Side-chain substitutions in an antibody designed against NusB

The binder covered a largely helical surface of NusB, a transcription antitermination protein from Francisellaceae. This surface combined an isoleucine and several aromatic rings with polar and charged groups, many of them acidic.

Target sequence: MKTTARARNNARLYAVQALYQKKIADNTFSELKIQYYADNADRHYTDWDLFYRLIDAVKTNQDTIDKYIKENSSNGVESINYVDYAVLQVAIAELIECLENPYQVIIKEYVEICYSMGTEEGYKFINAVLQNLAKSIRCEE

Starting antibody Fv: VH: QVQLQESGPGLVKPSQTLSLTCSFSGFSSSIKSMEAGWIRQPSGKGLEWLAYIFKSGRTVYNPSLKSRLTISKDTSKNQVSLKITSVTAADTAVYFCARHDDWKQDYWGQGTLVTVSS VL: DIQMTQSTSSLSASVGDRVTITCRASQRISNYVAWYQQKPGKAVKLLIYYASNLASGVPSRFSGSGSGTDYTLTISSLQQEDFATYFCQQLAYPPFTFGQGTKLEIK

Structure prediction before any mutation:
Amino acid sequence: MKTTARARNNARLYAVQALYQKKIADNTFSELKIQYYADNADRHYTDWDLFYRLIDAVKTNQDTIDKYIKENSSNGVESINYVDYAVLQVAIAELIECLENPYQVIIKEYVEICYSMGTEEGYKFINAVLQNLAKSIRCEE
Amino acid sequence: QVQLQESGPGLVKPSQTLSLTCSFSGFSSSIKSMEAGWIRQPSGKGLEWLAYIFKSGRTVYNPSLKSRLTISKDTSKNQVSLKITSVTAADTAVYFCARHDDWKQDYWGQGTLVTVSS
Amino acid sequence: DIQMTQSTSSLSASVGDRVTITCRASQRISNYVAWYQQKPGKAVKLLIYYASNLASGVPSRFSGSGSGTDYTLTISSLQQEDFATYFCQQLAYPPFTFGQGTKLEIK
């Protein structure tokens, strides 16, 4: 059974928050998954299967994701704030591993997450990077 | 050589607190950077997960026992400890500690039997 | 709580047999399944983690598979030392529950 779009979007938002936390607090991937589930399972209907899958996809594809981000950062990776970096990590991981999700939907959702969490200008950067990466990652779509 | 070793009282009277210690040796890094937990096995069957403690010090408990459980790390002694308060005969079991690493419990102690009896 | 069901509590087999042990979760667990071997008087040994990854030092005759709610441990050619009790565990959502165990006995 498919979960609702809201439940999937909550999963994406939690995944971005978890990767941001990992940048700051040096948590392990396993701790983040368990922490977010334990803290939030009662609060909002969330597709926890997708959440776990997104975190694992970031873990599995770390080197590839970092390479893609570097190739798409004209001012260097250090100029990317931690929120934007976390958004890119999860979005790219979903593009790589969740082929059942159309890339247009993926880009739209992560741009919206970035807009809600960051500065007005951050979401424009995210959109440009993800549109460019989708050309190569999802070339058959 | 990597080893986990449980240490416990053997016999505990009902209503008392059961205290267990797990010593880590032979690992290239300290328990400060590791995750660990406790599992028990009553009367030779069924494994029951009790608690984990993560690298950050955050804990997760089996909800069926969580008001009675405390797991902690002592990084200076390279040890993980478990306390169970208000024990009954139902707490009689073999108690194992295990290292948790990347979604697996890859090293286990050999277990220590604890009997709750008056 | 997620229930892990190993429907067979005891299984008889001969050396050389292919053996499959099945574990069913009461809900989806995203491949967060580990398999363990327990022998009397010995420490519990991890065999398989994340549904299909072979643990370090485990013979290649052991393999894991499955997805969603259904997971299997396979021993491709049973050896004398493989007679033991086998447990699955889900590691997705606390409490991290185990299956009841399957005792593998000499036929």

Binder residues carry the prefix H: or L: for the heavy or light chain and are numbered sequentially along each; unprefixed residues belong to NusB. All structures and outcomes here were computed, and none was measured. Each mutant was built on the working design, the best found up to that point.

1. In silico, the affinity of the mutant with arginine in place of L:Phe96, in CDR-L3, declined steeply relative to the starting design. The phenylalanine had rested against Ile34, whereas the mutant could not be placed reliably on NusB. A charged group was probably a poor partner for this hydrocarbon side chain. Phenylalanine was retained.

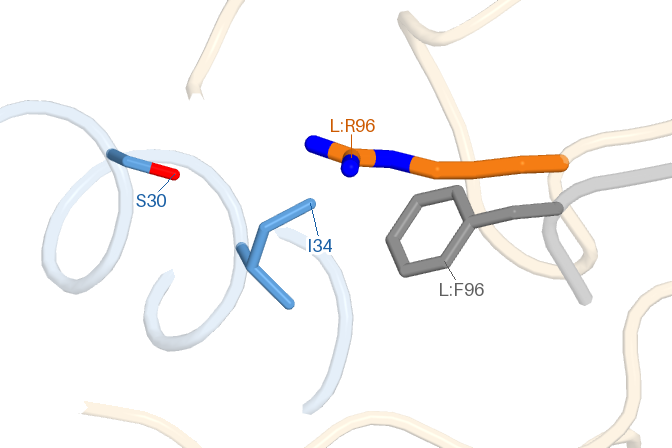
Arginine (orange) in place of L:Phe96 (gray), with target residues Ser30 and Ile34 in blue. In every panel, a dashed line is a polar contact in that particular model; the description keeps to bonds found in a majority of the models.

2. If tested, lysine in place of H:Ser29, in CDR-H1, was expected to come out level with the working design. Neither side chain made a persistent contact with NusB, so the added charge apparently had no partner. A new contact between H:Arg58 and Glu31 brought no evident benefit, and serine stayed.

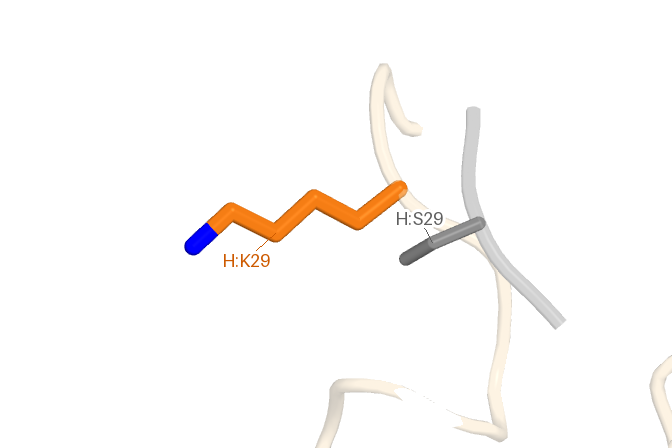
Lysine in place of H:Ser29, with no target residue near enough to be drawn.

3. Introduced into CDR-L1, methionine in place of L:Tyr32 was a severe setback for predicted binding. The tyrosine had lain against Tyr52 and Asp56 and hydrogen-bonded to the latter; the mutant gave no dependable model of the complex. Methionine lacks both the ring and the hydroxyl, and either loss could have mattered. It was discarded.

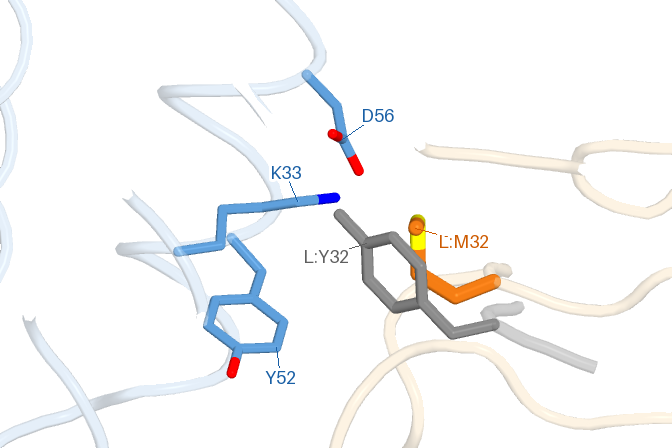
Methionine in place of L:Tyr32, shown with Lys33, Tyr52 and Asp56.

4. With valine in place of H:Ala36 in CDR-H1 and serine in place of H:Arg58 in CDR-H2, computed affinity improved over the working design. Neither residue at H:36 touched the target consistently. The arginine had leaned on Gln35 and formed a salt bridge with Asp39, while the serine hydrogen-bonded to Glu31, and the backbone of H:Thr59 gained a hydrogen bond to Gln35. The shorter side chain may have let the loop settle against the helix, but the two substitutions were not tested separately. Both were carried forward.

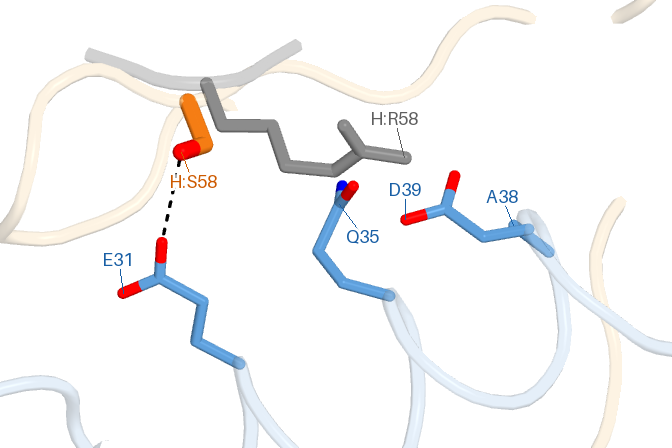
Serine in place of H:Arg58, shown with Glu31, Gln35, Ala38 and Asp39.

5. Aspartate in place of H:Trp103, in CDR-H3, was predicted to come out ahead of the working design. The tryptophan had contacted and hydrogen-bonded to Asp56. Aspartate instead hydrogen-bonded to Ser30 and took over a salt bridge to Lys33 from H:Asp102, which also lost its contact with Ser30 and its proximity to Asp56. Elsewhere, H:Tyr52 came against Ile34. These gains seemingly outweighed the losses and the new carboxylate's own nearness to Asp56, and the substitution was kept.

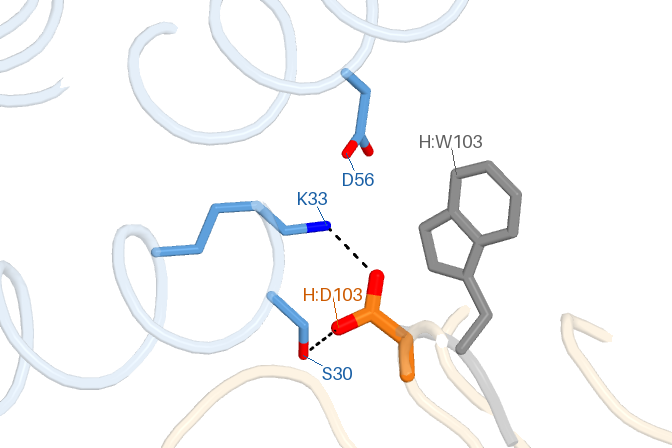
Aspartate in place of H:Trp103, shown with Ser30, Lys33 and Asp56.

6. Introduced together into CDR-H3, glycine in place of H:Asp102 and histidine in place of H:Asp103 were neutral for predicted binding. Glycine gave up a salt bridge to Lys59 and only grazed Ser30 and Ile34. Histidine lay against Ser30, Lys33 and Ile34, hydrogen-bonded to Lys33, and removed a negative charge near Asp56. This may have offset the losses, which included the contacts of H:Glu35 with Thr28 and H:Tyr52 with Ile34. Both aspartates remained in the working design.

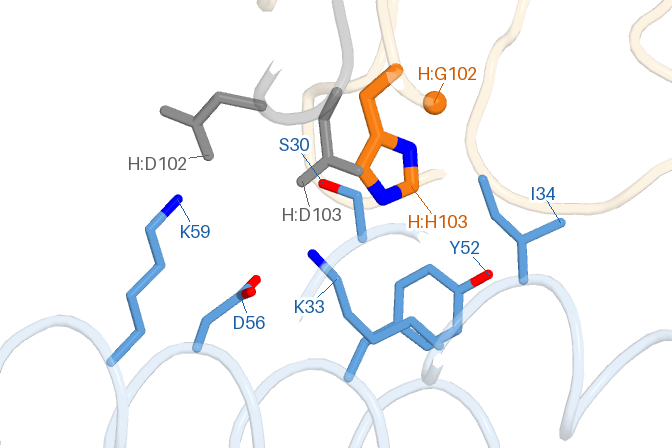
Glycine and histidine in place of H:Asp102 and H:Asp103, shown with Ser30, Lys33, Ile34, Tyr52, Asp56 and Lys59.

7. With arginine in place of H:His100, also in CDR-H3, modelled affinity was on par with the working design. Both side chains hydrogen-bonded to Ser30, which may explain the tolerance, although H:Glu35 no longer packed against Thr28, nor H:Tyr52 against Ile34. Histidine was retained.

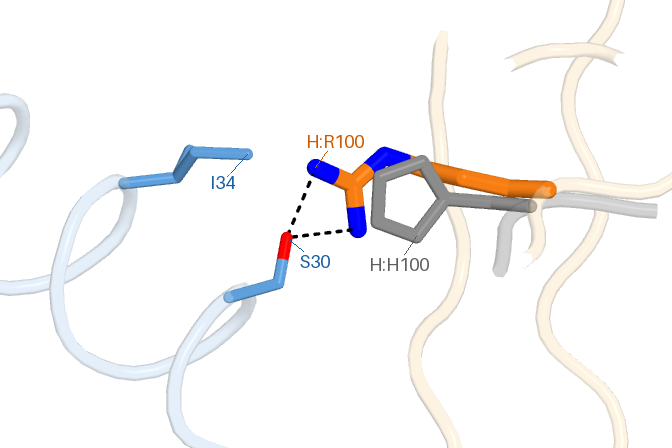
Arginine in place of H:His100, shown with Ser30 and Ile34.

8. If tested, glycine in place of H:Asp102 together with valine in place of L:Tyr93, in CDR-L3, was expected to fall far behind the working design. The aspartate had paired with Lys59, and the tyrosine had nestled among Tyr37, Trp48 and Tyr52. No reliable bound arrangement emerged for the mutant. Because the same glycine was tolerated in mutant 6, albeit beside a histidine, the likelier cause was that valine could not cover the aromatic cluster. Neither substitution was kept.

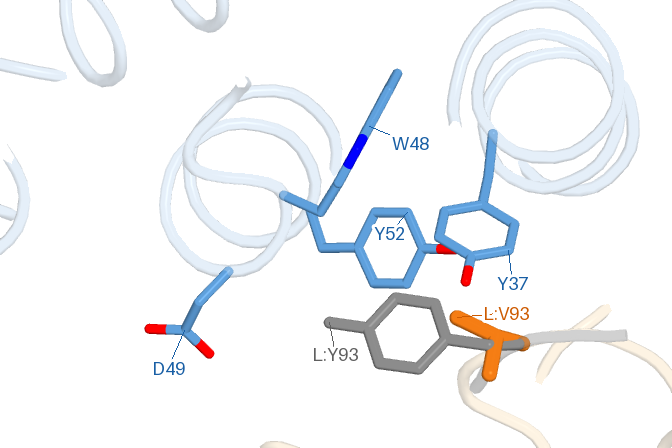
Valine in place of L:Tyr93, shown with Tyr37, Trp48, Asp49 and Tyr52.

9. Phenylalanine in place of L:Tyr32 was a major setback for computed binding. The ring still met Tyr52, but the tyrosine's hydrogen bonds, by now to both Lys33 and Asp56, disappeared, as did the bond from H:His100 to Ser30. Since only a hydroxyl had been removed, the comparison suggested that bridging the two charged residues was central to this position. Tyrosine stayed.

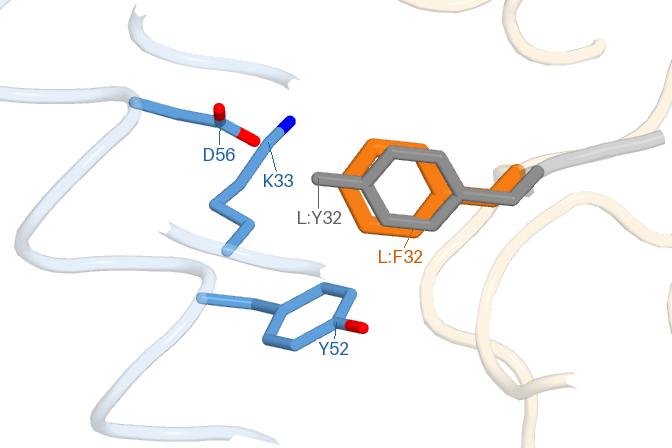
Phenylalanine in place of L:Tyr32, shown with Lys33, Tyr52 and Asp56.

10. In silico, the affinity of the mutant with phenylalanine in place of L:Tyr93 declined relative to the working design. Both rings contacted Tyr37, Trp48 and Tyr52, so the contacts did not explain why the hydroxyl mattered. The substitution was dropped.

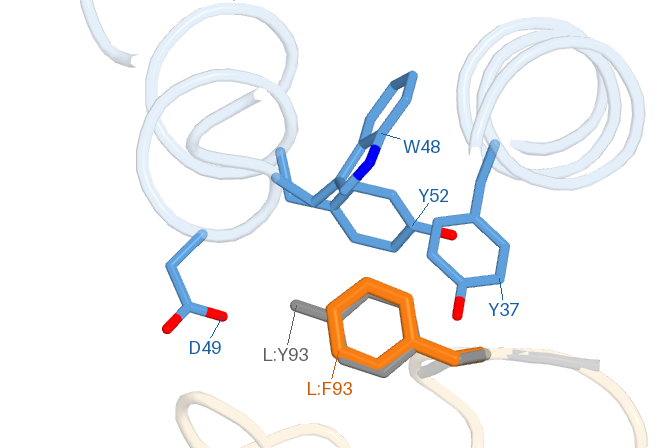
Phenylalanine in place of L:Tyr93, shown with Tyr37, Trp48, Asp49 and Tyr52.

11. Lysine in place of L:Ala92, in CDR-L3, was predicted to finish ahead of the working design. Alanine had offered only a backbone hydrogen bond to Tyr52. Lysine preserved it, lay against Tyr52 and formed a salt bridge with Asp49, so both its hydrocarbon stem and its charged tip probably contributed. L:Tyr93 replaced L:Ser30 as a hydrogen-bond partner of Asp49, while Gln35 gained a bond to H:Ser58 and lost contact with H:Phe54. This mutant became the working design.

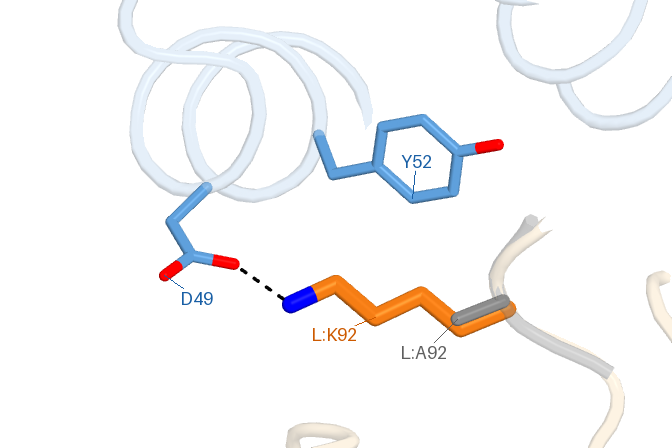
Lysine in place of L:Ala92, shown with Asp49 and Tyr52.

12. Introduced into CDR-H2, proline in place of H:Thr59 was a setback for modelled binding. By this stage the threonine only brushed Gln35. Proline made a backbone hydrogen bond to that residue, and H:Phe54 regained contact with it, but H:Ser58 lost its bonds to Glu31 and Gln35. The rigid ring may have constrained the loop at its neighbor's expense. Threonine was retained.

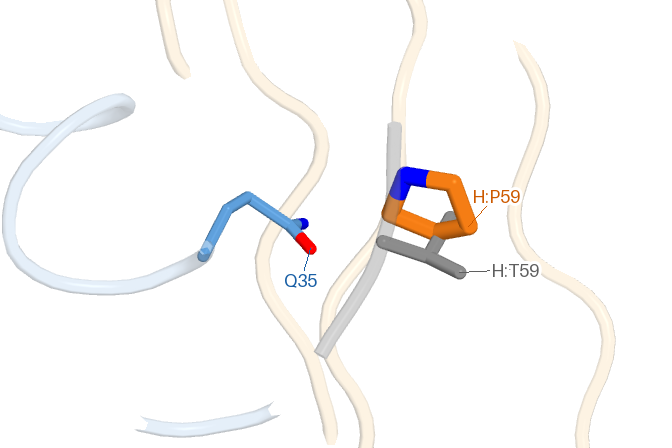
Proline in place of H:Thr59, shown with Gln35.

13. With tryptophan in place of L:Tyr32, computed affinity fell far below that of the working design. The indole merely skimmed Lys33 and Asp56, reproducing neither the tyrosine's hydrogen bonds nor its contact with Tyr52. Some heavy-chain packing against Thr28 and Ile34 was also lost. Although tryptophan can donate a hydrogen bond, it apparently could not stand in for a hydroxyl that both donates and accepts. It was discarded.

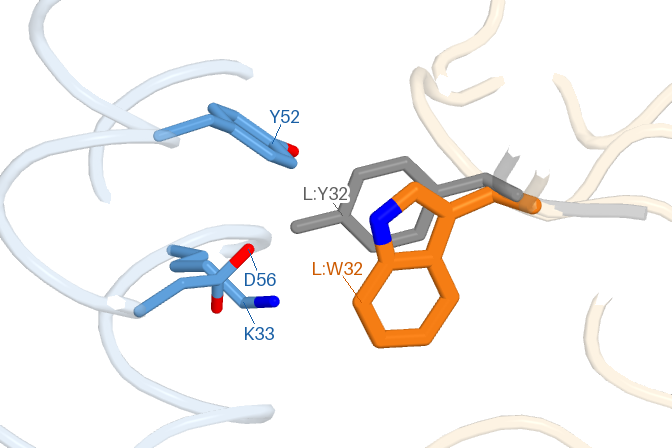
Tryptophan in place of L:Tyr32, shown with Lys33, Tyr52 and Asp56.

14. If tested, glutamine in place of H:Phe54, in CDR-H2, together with serine in place of H:Asp103 was expected to trail the working design by a wide margin. Glutamine kept the phenylalanine's contact with Glu31 and hydrogen-bonded to its backbone, but left Ile34. Serine held no lasting contact, forfeiting the aspartate's bonds to Ser30 and Lys33. H:Glu35 also released Thr28, and H:Lys55 lost its salt bridge to Asp26. New backbone bonds from H:Lys55 and H:Ser56 to Glu31 evidently did not compensate. Either substitution could have been responsible, and neither was kept.

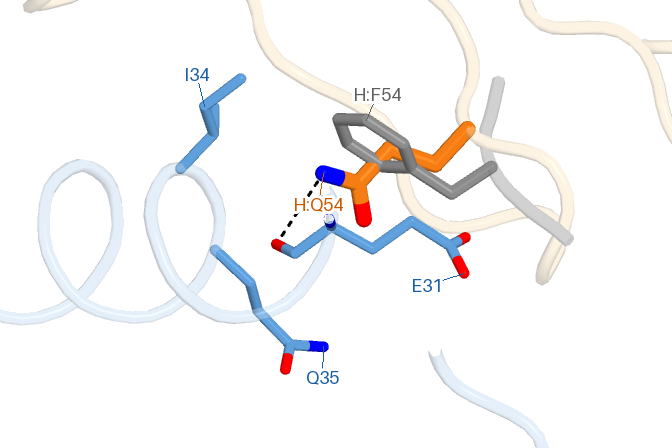
Glutamine in place of H:Phe54, shown with Glu31, Ile34 and Gln35.

The best design overall was mutant 11, carrying H:Val36, H:Ser58, H:Asp103 and L:Lys92. Its interface was modelled with confidence, and its predicted binding was far better than that of the starting antibody.

Final design: VH: QVQLQESGPGLVKPSQTLSLTCSFSGFSSSIKSMEVGWIRQPSGKGLEWLAYIFKSGSTVYNPSLKSRLTISKDTSKNQVSLKITSVTAADTAVYFCARHDDDKQDYWGQGTLVTVSS VL: DIQMTQSTSSLSASVGDRVTITCRASQRISNYVAWYQQKPGKAVKLLIYYASNLASGVPSRFSGSGSGTDYTLTISSLQQEDFATYFCQQLKYPPFTFGQGTKLEIK

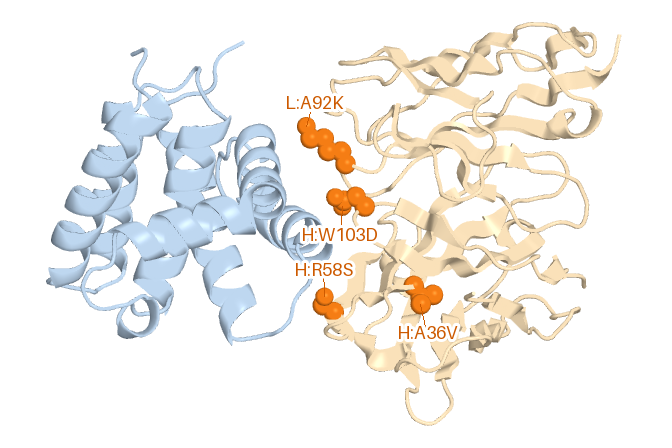
The final complex, with NusB in pale blue, the binder in pale orange and the side chains that differ from the start as orange spheres.

In the light chain, the predictions favored tyrosine at L:32 to bridge Lys33 and Asp56, tyrosine at L:93 to cover Tyr37, Trp48 and Tyr52, and lysine at L:92 to reach Asp49. Both chains surrounded Ile34 with nonpolar surface, supplied by L:Pro94, L:Phe96, H:Tyr52, H:Phe54 and H:Val60.

In the heavy chain, they favored a polar residue at H:103 able to reach Ser30 and Lys33, and a small hydrogen-bonding serine at H:58, tested only alongside H:Val36. Histidine and arginine served about equally at H:100. Salt bridges from H:Lys55 to Asp26 and from H:Asp102 to Lys59 also lay in the interface, though the latter could be traded away in one combination.

The predictions argued against removing the hydroxyl of L:Tyr32 or L:Tyr93, putting arginine at L:96 or proline at H:59, and giving up H:Phe54 and H:Asp103 together. Despite the acidic surface, added positive charge was favored only where it found a specific carboxylate partner.